# An antibody Fv against a DUF424 family protein

The target is a DUF424 family protein from Desulfurococcaceae.

Target sequence: MGSRVRVYVKRYEVQGEVVVAACDEDVLGLRLVDQEANVVLDIDPRFYKGDLVDIEKAVEVLSNATIGNIAGENIVRIAIDRGLVHPEAVLRVKGVPVAMFTRI

Starting Fv, numbered sequentially along each chain: VH: DVQLQESGPGLVKPSQSLSLTCSVTGYSNRLFLPYSWIRQFPGNKLEWMGYIFGDGFTIFNPSLKSRFSITRDTSKNQFFLKLNSVTTEDTATYYCTRAASFFGPMDFWGQGTSVTVSS VL: DIQLTQTTSSLSASLGDRVTISCRASQDEEATINWYQQKPDGTVKLLIYYDDEKASGVPSRFTASGSGRDYSLAISNLEQEDIATYFCQQFFFFLITFGGGTKLEIK

Computed backbone of the complex, before any changes:
């Protein structure tokens, strides 16, 4: 059986860049604070809550981005598998992986 | 504890280049957190100049002409601003800042360094 | 173009008062408003992020609210240490703009 993983995907055009925000369904709205690193990550629905799609569609949209911003175990893992994100560039905030990637 | 410190000349002559350094100490080695240069003019107006990200990618304020660059040296935890062909209108206090996340608030600010452009 | 307007540039109040500082966005439902405090010596710290979240260590007497284009910072039970200039800041994806600032003085 294939994955039933759903991902929020939202596309933006800013200053000639195609920005795609995506997050796993189950991390939307989480606020993550790492007091030791002084990092605040808000998986804010205003930024991340776009279309709720299957993960394969989300990866297709991300592959067309010039800047990607992704959060959650499932979307980050598949982005690594597809070569969009280097594994060493993943930040974990309270166990939730987050990554940014750019296309050169 | 993340701390930022600006350094550079306090006085620069018109038409010269202004070079500033931001030195970062503490838990700030993460490649994803963006850093910014922000300047404050006489009269208190703040102007965001641009971001630099951990991979060196930069985003600039579109209202500024391409007179400057932002670069980084990850081996020294330093970021740089170079502003070419300065005029008296570039007289300002220059701050470096760190964002708390990707597209997040600026949660750490340097003390600021005053730069006067005068002949 | 994205603009932030703080119509009050200077505000004078007494110890113990409650004051409200206004910030109006030019237009953009996707904007996020942050608030900063700049002390007279030039030091700047984050007070409020993502419209209404208090930064670490910020006293409970600071609150923020807003919707649409109208945002405000409220300070209750004013203390001497609250003498500062307060800036709102908007980001729209990558774009950052600041309001003109509101200087708070204690009379």

All structures here are computed models, and the binding outcomes are predictions drawn from them rather than measurements.

## CDR-H3, CDR-L2 and the target strand around V40

Round 1 tested VH Y27H/A100Y/D107S. Y27 had no steady contact, A100 formed a backbone hydrogen bond with target V40, and D107 grazed target N38. Once these substitutions were introduced, the predicted interaction remained about the same. Y100 kept the bond, which needs no particular side chain, and also packed on target V40. H27 and S107 made no steady contact.

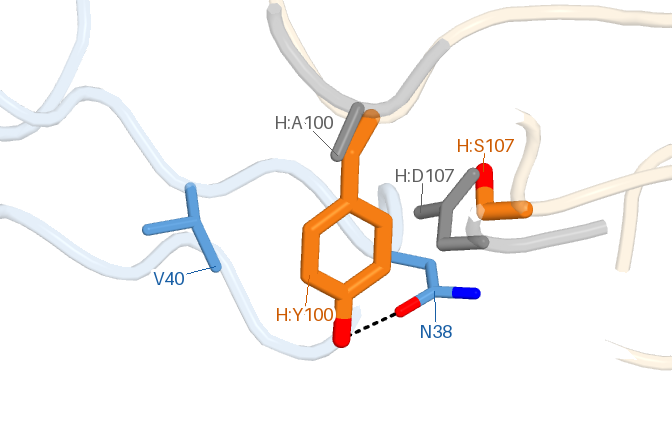
VH A100Y/D107S near target N38 and V40, with old side chains in gray, new ones in orange and target residues in blue. Here and below, any dashes link polar atoms that lie close in one sampled model; the description keeps to bonds found in a majority of the models.

Round 2 combined VH Y27D/D107K with VL Y50F. Y27 and D107 had little or no contact, while Y50 rested on target D42. Predicted affinity following these changes was essentially unchanged. D27 stayed free, K107 brushed target Q35, and F50 packed along target V40, L41 and D42, suggesting that the ring could serve without its hydroxyl. The starting design remained the baseline.

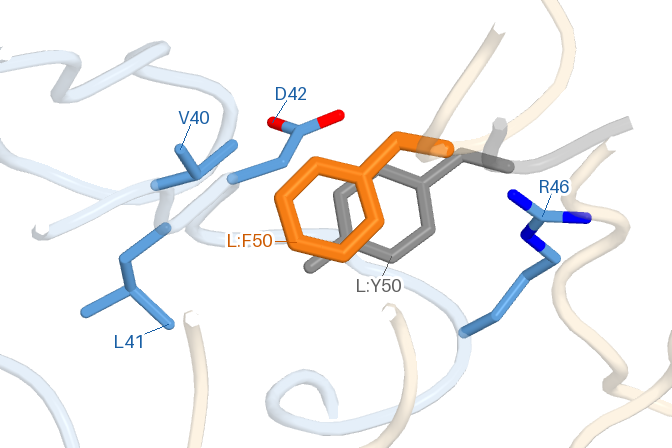
VL Y50F with target V40, L41, D42 and R46.

## The VH loops and the target's C-terminal region

Round 3 made VH D55G, removing a CDR-H2 side chain that hydrogen-bonded to target T102. What this did, basically, was leave predicted binding as it was. G55 scarcely reached T102, and the pose shifted. VH F57 gained target E17 while VL D51 lost its salt bridge to target R46, so gains and losses may have balanced.

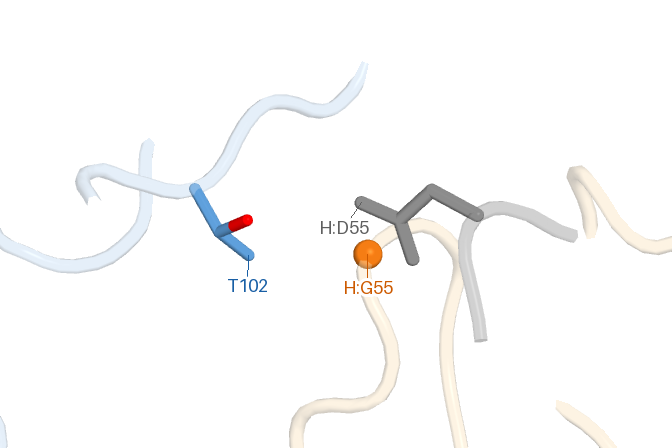
VH D55G beside target T102.

Round 4 joined VH F32M/F108L with VL Y50D. F32 lay against target A89, L91 and A99, F108 against target N38, and Y50 against target D42. With these in place, the binder was predicted to underperform the baseline. The model gave no reliable pose, so any explanation is tentative: three aromatic rings were removed at once, and D50 might have been repelled by target D42.

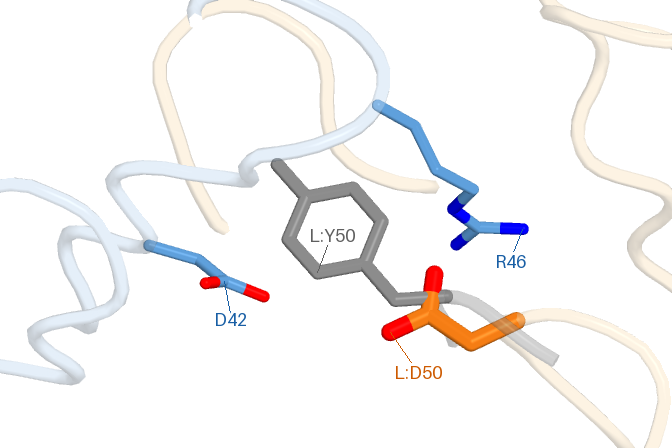
VL Y50D with target D42 and R46.

Round 5 tried VH F102R, at a CDR-H3 position that packed on target N69 and M100. The predicted effect on binding was neutral. R102 still lay against M100 and hydrogen-bonded to its backbone, while the binder shifted and lost contacts with target N38 and R46. Arginine's long aliphatic stem may have partly replaced the ring.

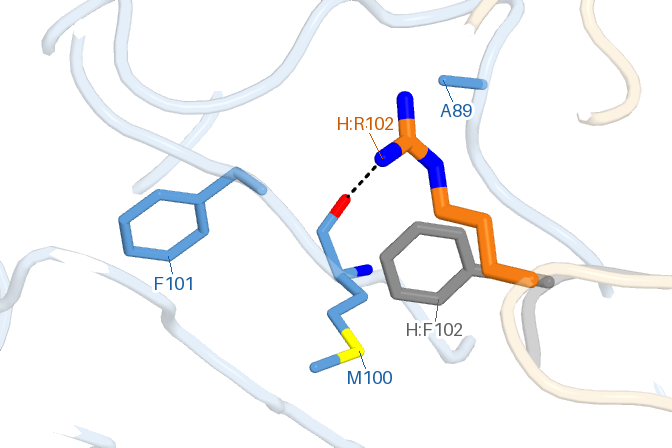
VH F102R near target A89, M100 and F101, with the old binder laid onto the new pose.

Round 6 made VH L33F in CDR-H1, where the leucine only grazed target V39. Once it was introduced, the predicted interaction strengthened. F33 itself touched target V39 and L91 only lightly, but the pose moved: VH N29 bonded to the backbone of target V90, and VH L31 packed on target E88 and A89. The larger ring probably helped by reseating the loop. This design became the baseline.

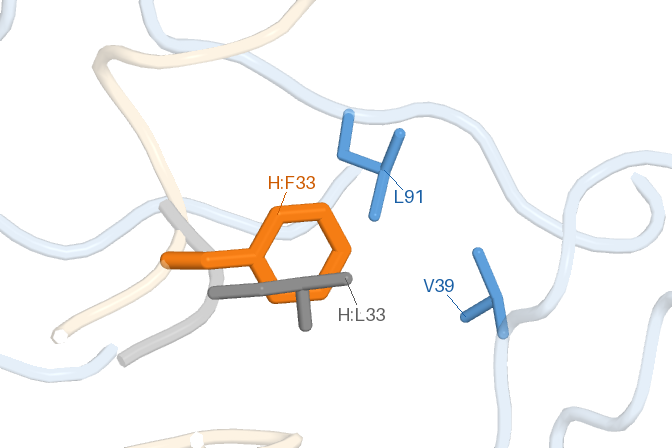
VH L33F with target V39 and L91.

## CDR-H3, CDR-L3 and the aromatic contacts

Round 7 paired VH S101Q with VL F93Y. S101 lay loosely against target L41, N69 and M100, and F93, in CDR-L3, packed on target Y12. Predicted affinity following the pair turned out higher. Q101 packed on target L41 and D42, while Y93 kept the Y12 contact. Glutamine's longer reach offered a plausible explanation, though neither substitution was tested alone. Both were carried forward.

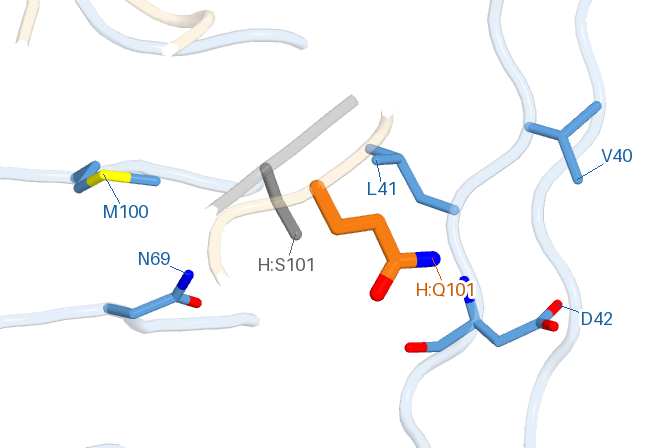
VH S101Q among target V40, L41, D42, N69 and M100.

Round 8 tested VL Y93E, replacing the ring that lay on target Y12. In the prediction, this basically left binding where it was. E93 found no steady partner, but VL D52 gained a salt bridge to target R31 amid other rearrangements. The Y12 contact from this position thus appeared dispensable, and the baseline was kept.

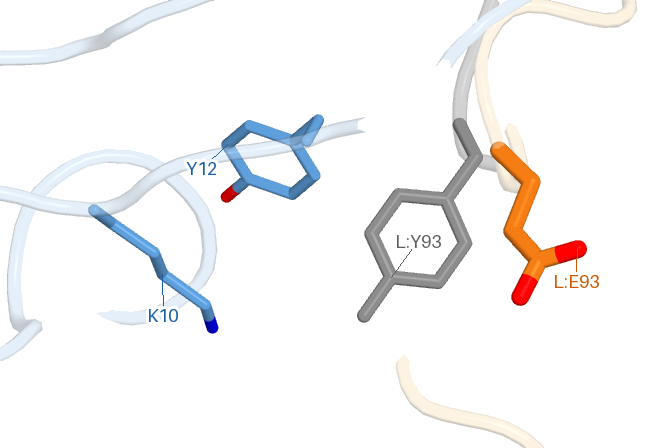
VL Y93E near target K10 and Y12.

Round 9 applied VH F33L/F102L. In the baseline, F33 packed on target L91, and F102 on target V19 and N69. With both leucines in place, the binder was predicted to fall far below the baseline. L33 had no steady contact, L102 packed on target N69 and M100, and VH L31 lost target A89. Undoing round 6 probably contributed, but the share due to F102L could not be separated.

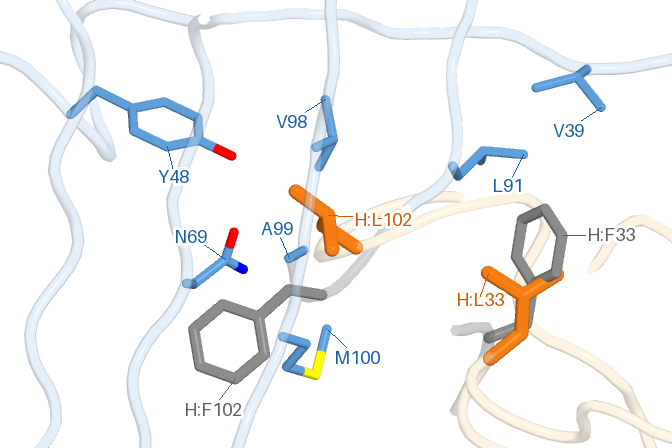
VH F33L/F102L with target V39, Y48, N69, L91, V98, A99 and M100.

Round 10 combined VH N29I/F32Y with VL F94W. N29 bonded to the backbone of target E88, F32 lay among target L41, L91, V98 and A99, and F94 covered target Y12, V14 and V19. The predicted effect on binding was detrimental, and the set was dropped. Y32 added target M100 and a hydrogen bond to target N69, W94 exchanged target Y12 for I67, and I29 lost contact. Isoleucine cannot replace asparagine's side-chain hydrogen bonding, which may have mattered, as may the larger rings.

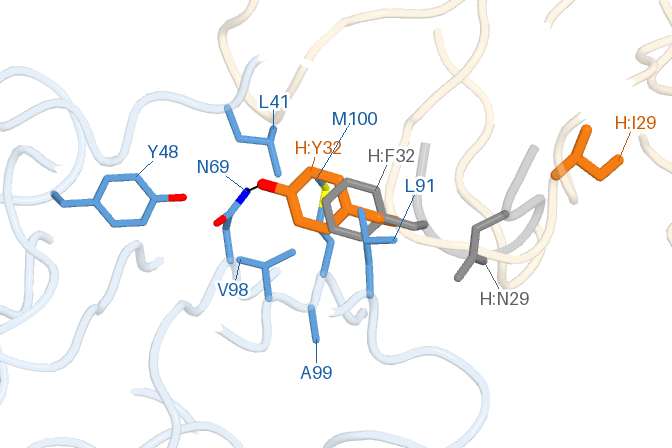
VH N29I/F32Y with target L41, Y48, N69, L91, V98, A99 and M100.

Round 11 made VH F53L, at a CDR-H2 residue touching target I67, M100 and T102. Once it was introduced, the predicted interaction persisted much as before. L53 lost T102 but kept I67 and M100, suggesting that a smaller hydrophobic side chain sufficed for that greasy pair. The baseline retained F53.

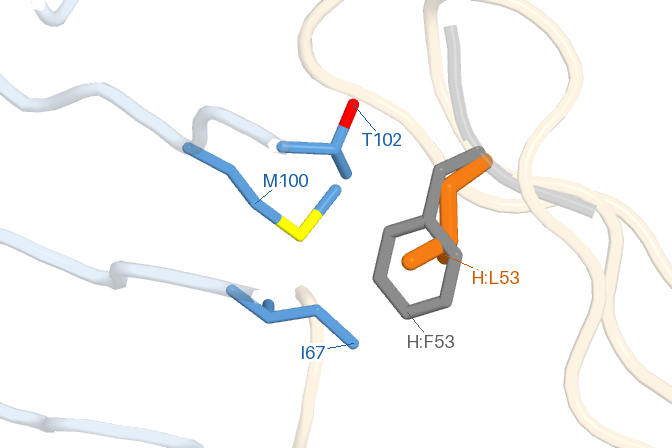
VH F53L against target I67, M100 and T102.

Round 12 joined VH F57L/Q101V with VL T32M. F57 spread across target E17, T66, I67, T102 and I104, Q101 packed on target L41 and D42, and T32 met target R46. Predicted affinity following these substitutions was lower, and they were discarded. L57 kept only target I67 and T102, V101 merely brushed its neighbors, and M32 added target F47. The shorter reach of the two VH side chains was a plausible cause.

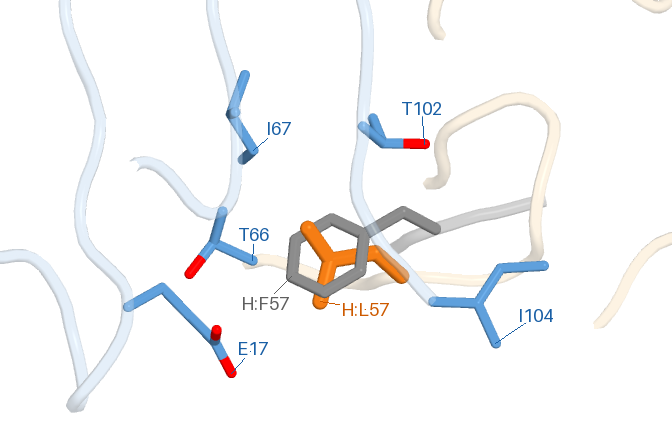
VH F57L with target E17, T66, I67, T102 and I104.

## CDR-H1, CDR-H2 and the target surface from E88 to T102

Round 13 tested VH F32H/D55E with VL E53V. F32 packed on target L41, L91, V98 and A99, D55 bonded to target T102, and E53 formed a salt bridge with target R31. What the trio did was boost predicted binding. H32 bonded to the backbone of target E88 and lay along target A89, V90 and L91. E55 added a bond to the T102 backbone, and V53 packed on target R31 in place of the salt bridge. The new backbone bonds may have driven the gain, but no substitution was isolated. All three entered the baseline.

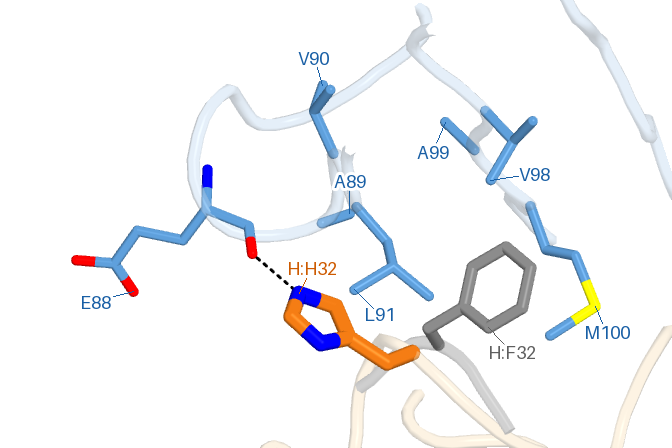
VH F32H with target E88, A89, V90, L91, V98, A99 and M100.

Round 14 paired VH G54V with VL T32V. G54, in CDR-H2, had no steady contact, and T32 lightly touched target D44 and R46. With the valines in place, the binder was predicted to underperform the baseline. V54 made no steady contact either, and V32 only grazed target R46. Elsewhere, VH N29 and H32 both lost their bonds to target E88, hinting at an indirect effect.

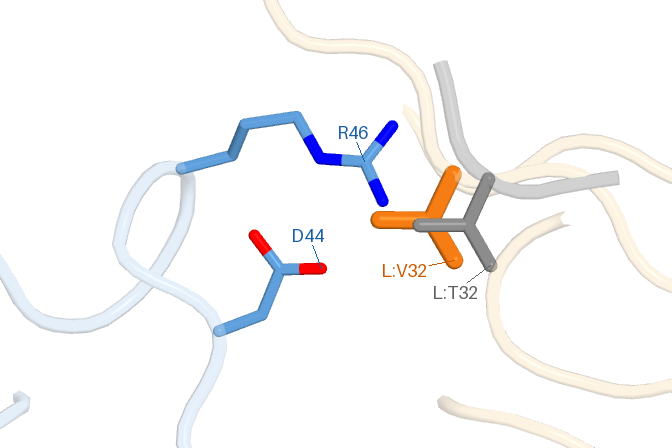
VL T32V near target D44 and R46.

Round 15 tested VH G54V alone, again replacing the glycine that had no steady target partner. Its predicted effect on binding was detrimental. V54 stayed clear of the target, yet the same E88 bonds disappeared, along with the packing of VH L31 on target A89. This substitution could therefore account for the previous decline. Glycine may permit a loop shape that branched valine resists, with consequences for neighboring CDR-H1.

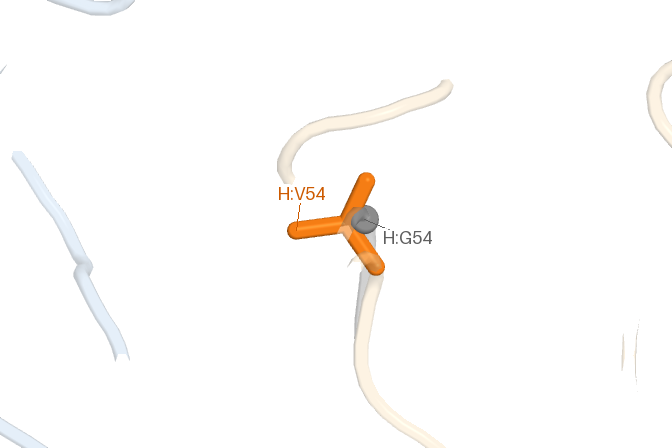
VH G54V, with no target residue close enough to be drawn.

Round 16 made VH L31N, where the leucine packed on target E88 and A89. Once it was introduced, the predicted interaction weakened. N31 had no steady contact, and hydrogen bonds from VH N29 and H32 to target E88, and from VH E55 to target T102, were lost. Leucine's nonpolar packing had probably steadied the loop.

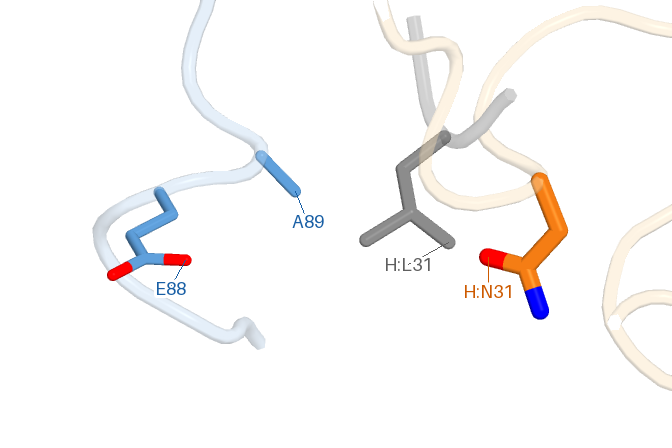
VH L31N with target E88 and A89.

## The assembled interface

The best design overall came from round 13 and carried VH F32H/L33F/D55E/S101Q with VL E53V/F93Y. It was predicted to bind far better than the starting Fv, with moderate confidence in the modeled interface.

Its sequence: VH: DVQLQESGPGLVKPSQSLSLTCSVTGYSNRLHFPYSWIRQFPGNKLEWMGYIFGEGFTIFNPSLKSRFSITRDTSKNQFFLKLNSVTTEDTATYYCTRAAQFFGPMDFWGQGTSVTVSS VL: DIQLTQTTSSLSASLGDRVTISCRASQDEEATINWYQQKPDGTVKLLIYYDDVKASGVPSRFTASGSGRDYSLAISNLEQEDIATYFCQQFFYFLITFGGGTKLEIK

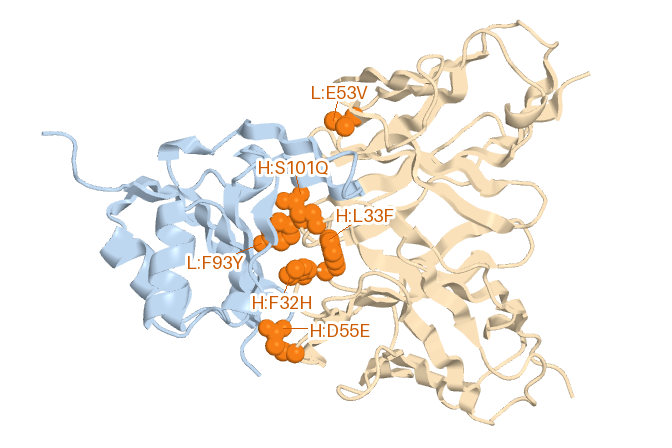
The whole final complex, with the target in pale blue, the binder in pale orange and side chains that differ from the start as orange spheres.

The predictions favored a CDR-H1 seated along target E88 to L91, with nonpolar VH L31, aromatic VH F33, and VH N29 and H32 hydrogen-bonding to the target backbone. The clearest single-substitution evidence supported L31, F33 and the glycine at VH 54.

Around target I67, M100 and T102, the models favored hydrophobic cover from VH 53, 57 and 102, with VH E55 bonding to T102. Leucine served at VH 53 and arginine was tolerated at VH 102 in the starting design, whereas leucine at 57 or 102 appeared only in combinations predicted to bind less well. The long polar VH Q101 reached target L41, D42 and Y48. On the light chain, VL F94 covered target Y12, V14, V19 and F47, while acidic VL D51 and D52 paired with target R46 and R31, although these VL roles were not tested individually.

The predictions argued against shrinking several aromatic side chains together, replacing VH L31 with a small polar residue, or putting valine at VH 54, even though that position made no steady contact with the target.